Mutating a minibinder against a nucleoside diphosphate kinase regulator

The target is the nucleoside diphosphate kinase regulator from the Parcubacteria group.

Target sequence: MNTIYITKNDYEKLMSLINEKSSYDEHDKNLLAELGRATIVASQEIPNDVITMNSLVIFSDTQSGNQLEYWLVFPEDADITQKKISIFSPIGCALLGYKIGDLIEVDIPGGKKKLKVEKILHQPEAEGNYE

Starting binder sequence: SNIRKEVKMKAPLPKGNTFSLVLDENGNIVVIVGELTKDGKRREIPLEAVKDLAPLVVAEVRHALKIKFPEVIEQVEDALKEVLAD

All structures and binding outcomes here are computed predictions, not laboratory measurements.

1. The first design puts p.Val50Lys in a binder loop and p.Lys68Thr in its first helix. The starting binder has no reliable placement on the target, so the old contacts are unknown. Set against it, the variant is predicted to be a far stronger binder and becomes the working design. Lys50 lies against target Asn66, while Thr68 makes no lasting contact. Lysine may suit that polar neighbor better than valine, but either mutation could be responsible.

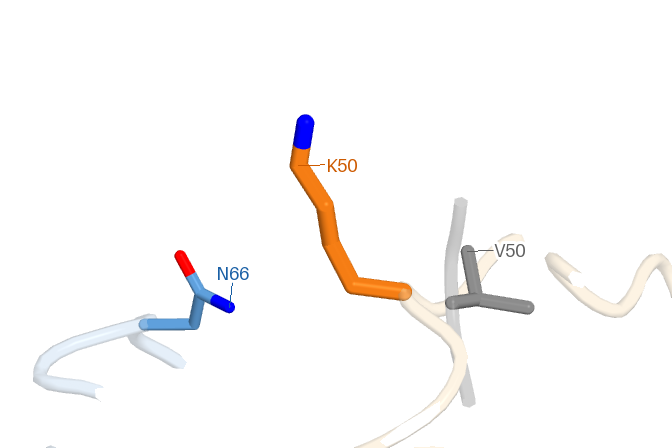
The p.Val50Lys mutation beside target Asn66, with the old side chain gray, the new one orange and the target residue blue. Only one of the repeated predictions is pictured each time, with dashes for its possible hydrogen bonds; the description keeps to bonds found in a majority of the models.

2. Next, p.Val22Lys changes a second-strand residue with no regular target contact, and p.Leu47Glu a fourth-strand residue resting on target Ile80. The variant loses much of its predicted affinity and is dropped. It cannot be placed confidently, perhaps because a carboxylate is a poor partner for isoleucine, although Lys22 may contribute.

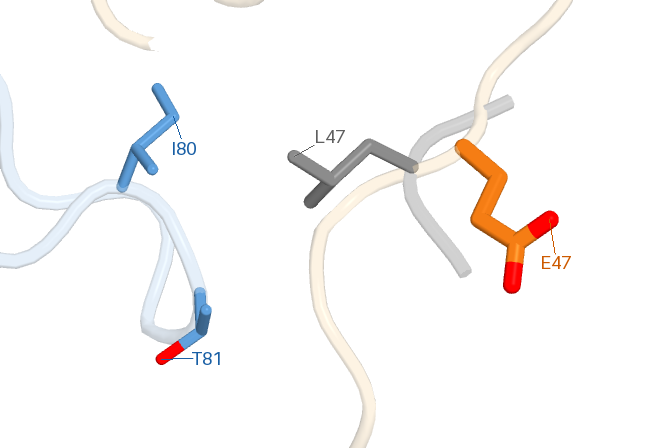
The p.Leu47Glu mutation overlaid on the earlier pose, with target Ile80 and Thr81.

3. In the binder's first helix, Leu53 touches target Asn66, Gln67 and Leu68, while Leu56 nestles among target Leu68, Ile91, Val106, Ile108, Lys113 and Leu115. If we introduce p.Leu53Glu and p.Leu56Gly, we see far looser predicted binding, so both leucines stay. No dependable complex emerges. Glycine probably empties a largely hydrophobic pocket and loosens the helix, while glutamate brings charge to the pocket's rim.

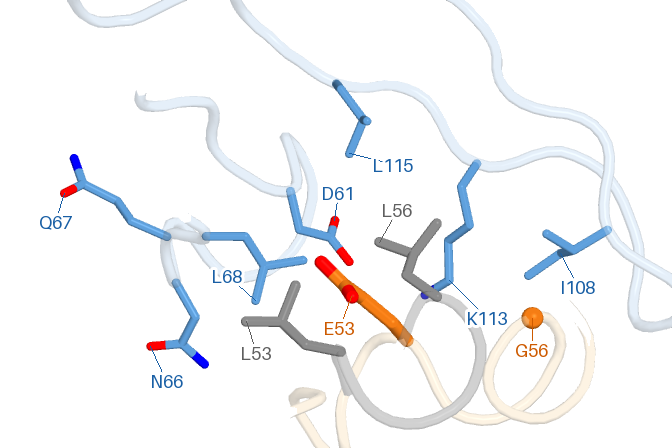
The p.Leu56Gly and p.Leu53Glu mutations on the earlier pose, with target residues including Asn66, Leu68, Ile108 and Leu115.

4. The mutations p.Ile45Arg and p.Leu47Arg replace fourth-strand residues that touch target Thr81 and Ile80, respectively. Set against the working design, this variant is modelled as a far weaker binder and is discarded. Its placement is uncertain, and the long, charged arginines may fit poorly where compact hydrophobic groups meet the target loop.

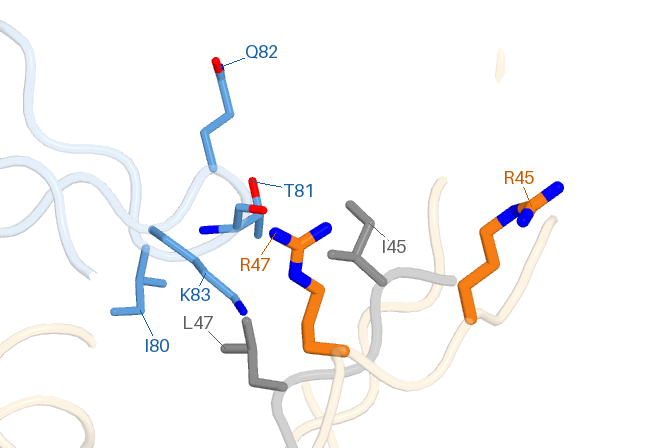
The p.Leu47Arg and p.Ile45Arg mutations on the earlier pose, with target Ile80, Thr81, Gln82 and Lys83.

5. This design combines p.Asp52His and p.Leu53Tyr. Binder Asp52 hydrogen-bonds to target Ser64 and Asn66, and through its backbone to Lys113, while lying near the like charge of target Asp61. Binder Leu53 covers target Asn66 through Leu68. The variant loses predicted affinity heavily and is set aside. It has no clear binding mode, possibly because the rings disrupt the hydrogen bonds or crowd the target strand.

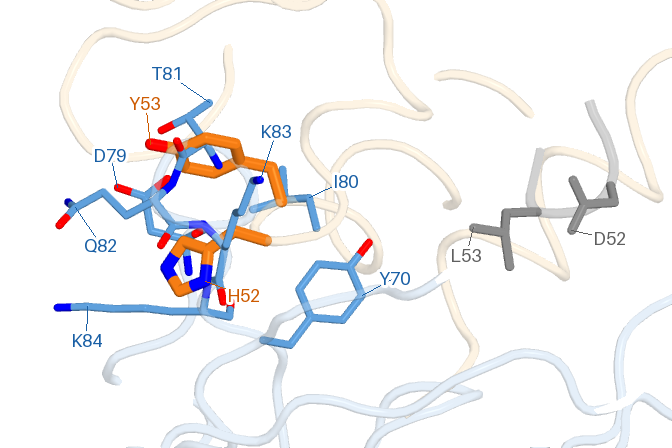
The p.Asp52His and p.Leu53Tyr mutations on the earlier pose, with target Tyr70 and Asp79 through Lys84.

6. If we introduce p.Leu47Glu alone, replacing the leucine against target Ile80, we see much looser predicted binding, and leucine is retained. This mutation by itself abolishes confident docking, which suggests that the position needs a nonpolar side chain.

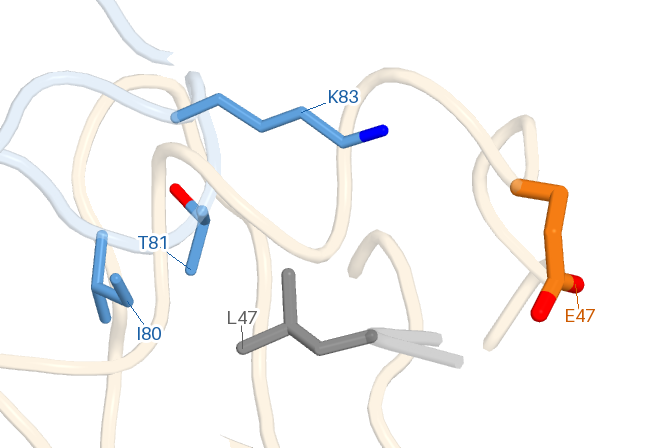
The p.Leu47Glu mutation on the earlier pose, with target Ile80, Thr81 and Lys83.

7. The pair p.Ala59Met and p.Glu60Leu alters the first helix. Binder Ala59 touches target Pro90 and Ile108. Binder Glu60 lies against target Ile85 and Ile91, hydrogen-bonding to Ser89 and the Ile91 backbone. The variant is predicted to be a far weaker binder than the working design and is not kept. It finds no convincing position. Methionine may overfill a tight space, and leucine cannot supply glutamate's hydrogen bonds, but the effects are not separated.

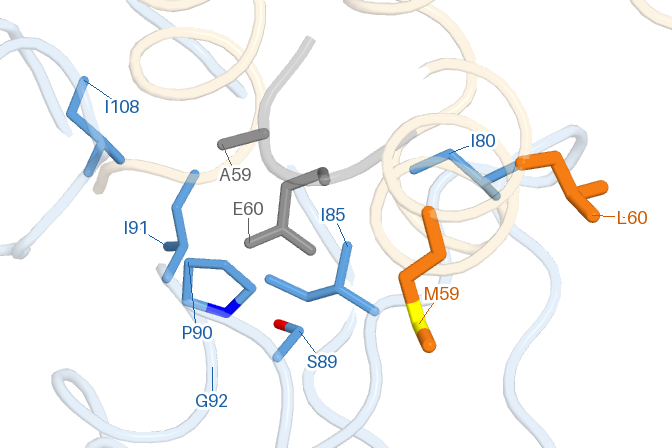
The p.Glu60Leu and p.Ala59Met mutations on the earlier pose, with target residues including Ser89, Pro90, Ile91 and Ile108.

8. With p.Lys8Ser in the first strand and p.Arg62Leu in the first helix, neither old residue has a persistent target contact. The variant gains predicted affinity and becomes the working design. Neither new residue engages the target, and binder Glu35 now approaches the like charge of target Asp79. These contacts do not explain the gain.

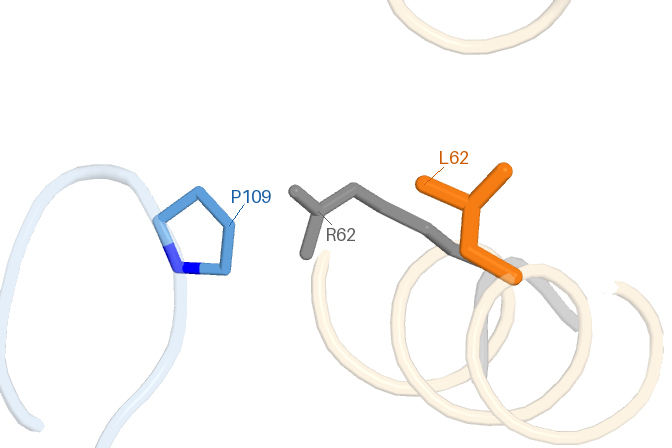
The p.Arg62Leu mutation, with target Pro109.

9. Binder Asp52 still hydrogen-bonds to target Ser64 and Asn66, and binder Leu53 still spans target Asn66 through Leu68. Introducing p.Asp52Asn and p.Leu53Lys gives far looser predicted binding, so neither is adopted. The complex becomes ill defined. Asparagine preserves aspartate's shape, so the cause may be its altered charge and hydrogen bonding, the lysine beside target Leu68, or both.

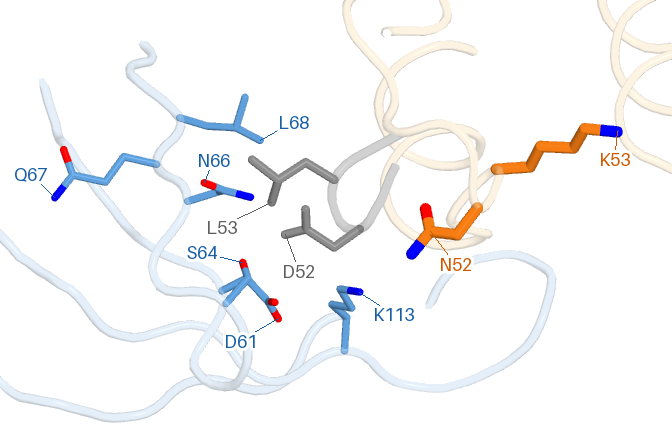
The p.Asp52Asn and p.Leu53Lys mutations on the earlier pose, with target residues including Asp61, Ser64, Asn66 and Leu68.

10. The mutation p.Glu77Lys reverses a charge in the second helix, away from the target. The variant is computed to be a roughly equivalent binder, and the working design stands. Lys77 also lacks a partner. Elsewhere, binder Leu47 picks up target Lys83 and binder Glu35 leaves target Asp79, with no evident net benefit.

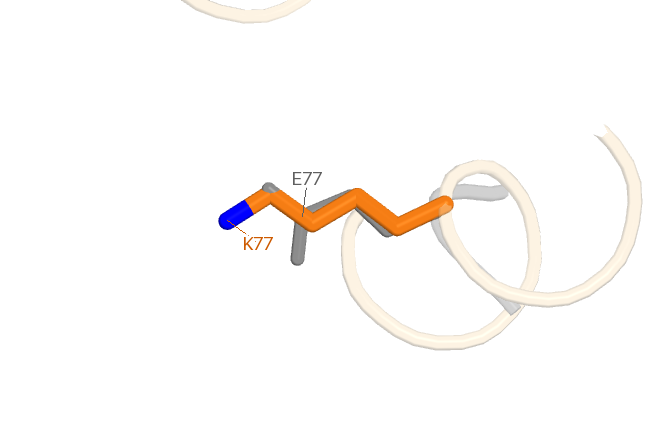
The p.Glu77Lys mutation, with no target residue near enough to draw.

11. Here p.Leu47Glu is applied where the leucine only grazes target Ile80. The variant loses a great deal of predicted affinity and is dropped. Its placement is again unreliable. So light a contact hardly explains the loss, and leucine may also support the binder's own fold.

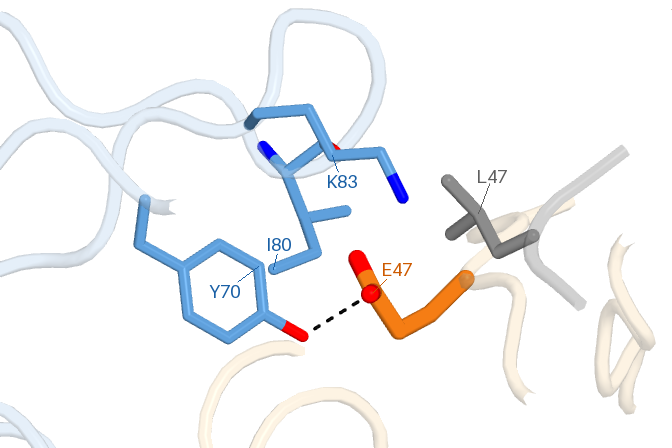
The p.Leu47Glu mutation, with target Tyr70, Ile80 and Lys83.

12. In the binder's third strand, Val33 rests on target Thr81. If we introduce p.Val33Ile, we see tighter predicted binding, and this becomes the working design. Ile33 keeps the same partner, and its extra carbon may fill the space more snugly. Binder Glu35 also leaves target Asp79, although that shift brings no gain in design 10.

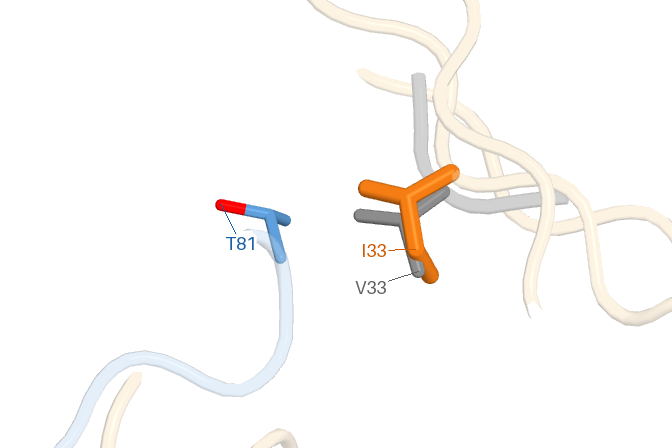
The p.Val33Ile mutation beside target Thr81.

13. The mutation p.Glu77Lys returns in this new background, where the glutamate has no target partner. The variant is predicted to bind about as well as the working design and is not adopted. Lys77 likewise stays out of contact, probably too distant for its charge to matter.

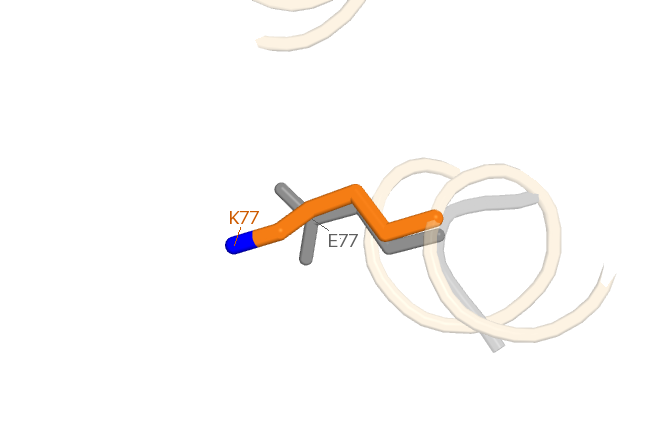
The p.Glu77Lys mutation, with no target residue in drawing range.

14. This design pairs p.Ile33Val, at the contact with target Thr81, and p.Glu60Leu, at the hydrogen bonds to target Ser89 and Ile91. The variant loses predicted affinity and is discarded. Val33 still touches target Thr81, and Leu60 meets target Tyr70, Ile85 and Ile91 without hydrogen bonds. Binder Leu56 loses target Val106, and binder Ala59 loses target Pro90. The missing bonds may matter, but undoing the gain at position 33 could itself explain the decline.

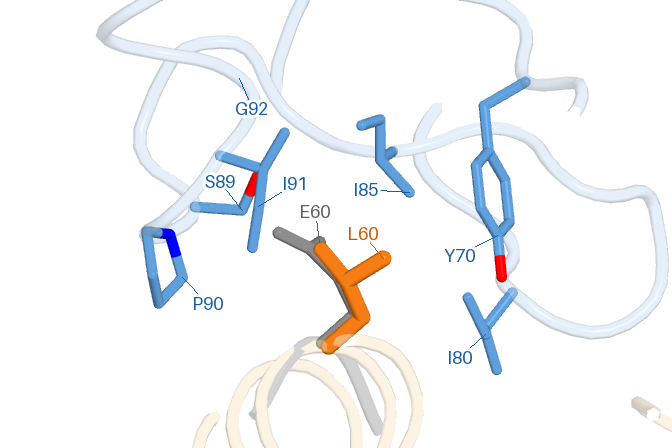
The p.Glu60Leu mutation, with target residues including Tyr70, Ile85, Ser89 and Ile91.

15. Binder Leu47 now leans on target Lys83. With p.Leu47Glu we see far looser predicted binding, so leucine remains. Although a salt bridge might seem possible, no trustworthy complex appears. Nonpolar packing, perhaps along the lysine's carbon chain, seems more valuable than an opposite charge.

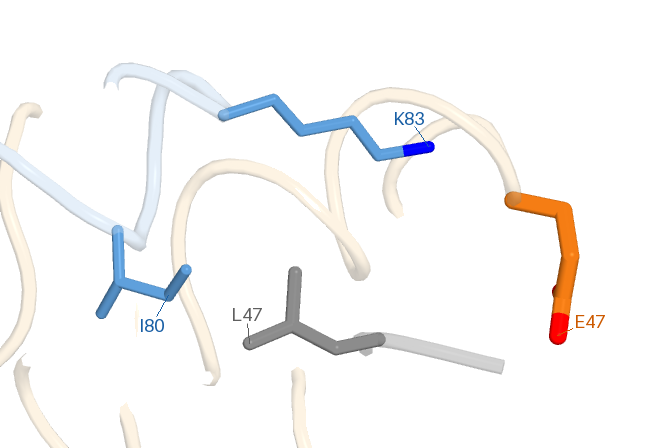
The p.Leu47Glu mutation on the earlier pose, with target Ile80 and Lys83.

16. The mutation p.Glu25Arg reverses the charge of a loop residue with no stable target contact. The variant is expected to be a nearly equivalent binder, leaving the working design unchanged. Arg25 finds no partner either, presumably because it lies outside the interface.

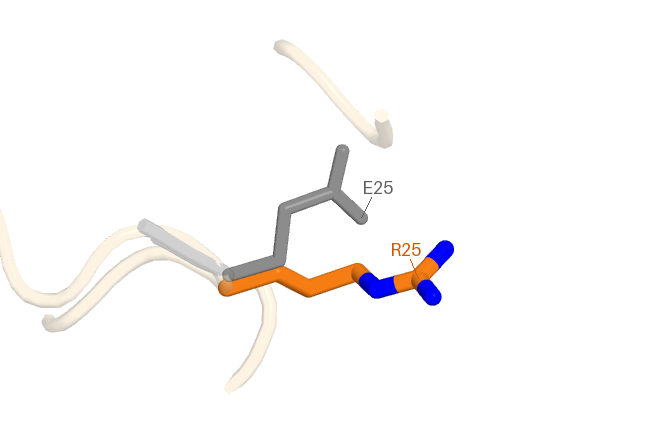
The p.Glu25Arg mutation, with no target residue close enough to show.

17. In the first strand, p.Pro12Asp replaces a proline that does not engage the target. The variant roughly keeps its predicted affinity and is not carried forward. Asp12 also stays clear, which probably explains the tolerance.

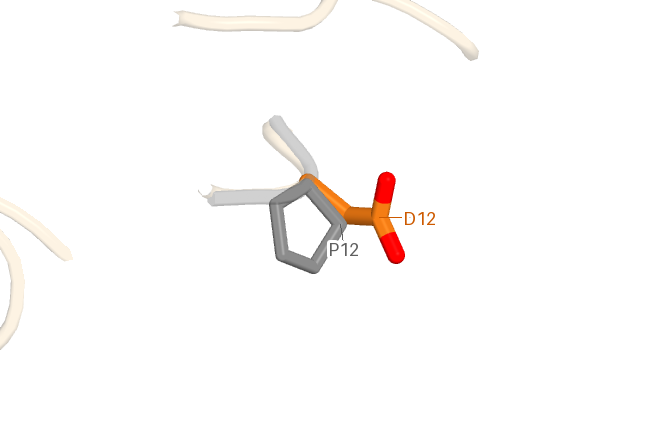
The p.Pro12Asp mutation, with no target residue near enough to draw.

18. In the binder's first helix, Val57 sits against target Leu68. If we introduce p.Val57Lys, we see much looser predicted binding, and valine stays. Lys57 merely brushes target Leu68 and Tyr70, while binder Glu60 gains target Tyr70 and binder His63 gains target Phe88. These additions apparently cannot offset replacing a close hydrophobic contact with a charge.

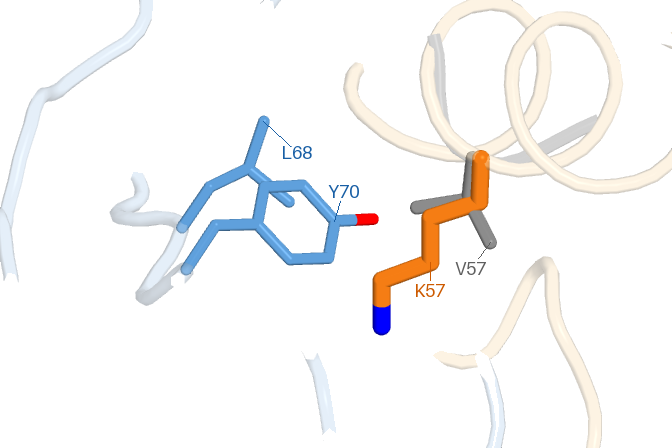
The p.Val57Lys mutation, with target Leu68 and Tyr70.

19. This design joins p.Leu47Glu, at the contact with target Lys83, to p.Pro70Lys, at a loop residue with no regular target partner. Set against the working design, it is predicted to be a far weaker binder and is rejected. It has no well-defined placement. Glu47 alone does the same, so the effect of binder Lys70 cannot be judged.

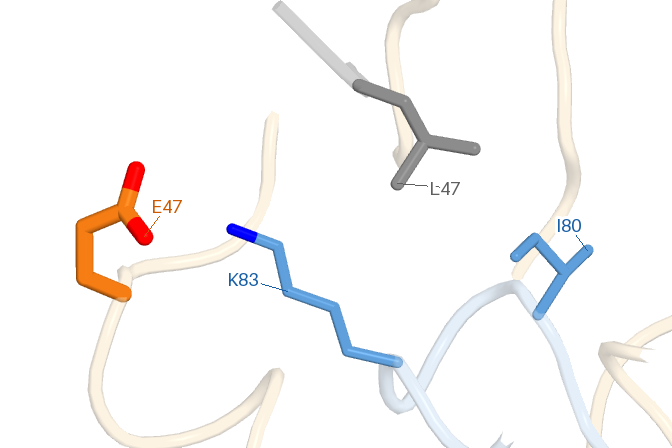
The p.Leu47Glu mutation overlaid on the earlier pose, with target Ile80 and Lys83.

The best design overall is design 12, which carries p.Lys8Ser, p.Val33Ile, p.Val50Lys, p.Arg62Leu and p.Lys68Thr. It has a confidently modelled interface and is predicted to bind far more strongly than the starting binder.

Final binder sequence: SNIRKEVSMKAPLPKGNTFSLVLDENGNIVVIIGELTKDGKRREIPLEAKKDLAPLVVAEVLHALKITFPEVIEQVEDALKEVLAD

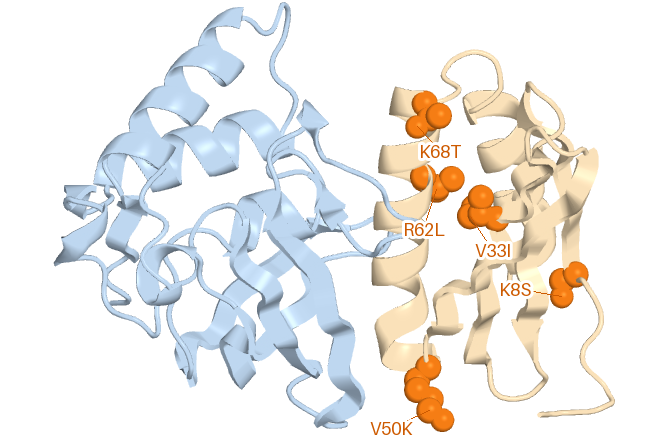
The whole final complex, with the target pale blue, the binder pale orange and the side chains that differ from the start as orange spheres.

The predictions favor a binder that lays its first helix across the target's hydrophobic patch around Leu68, Ile91 and Ile108. Binder Leu56 fills the center, flanked by nonpolar Leu53 and Val57 and small Ala59. Farther along, binder His63 meets target Ser89 and Pro90, and binder Ala64 meets target Ile80. Polar contacts border this patch: binder Asp52 hydrogen-bonds to target Ser64 and Asn66, binder Glu60 bonds to target Ser89 and the Ile91 backbone, and binder Lys50 rests on target Asn66. Against the target loop from Ile80 to Lys83, the favored binder residues are aliphatic: Ile45, Leu47, and isoleucine rather than valine at position 33.

The clearest things to avoid in the binder are glutamate at 47 and lysine at 57, each of which sharply lowers predicted affinity alone. The predictions also favor preserving positions 45, 52, 53, 56, 59 and 60, though that evidence comes only from paired mutations. The charge changes at binder positions 12, 25 and 77, outside the interface, offer no predicted advantage.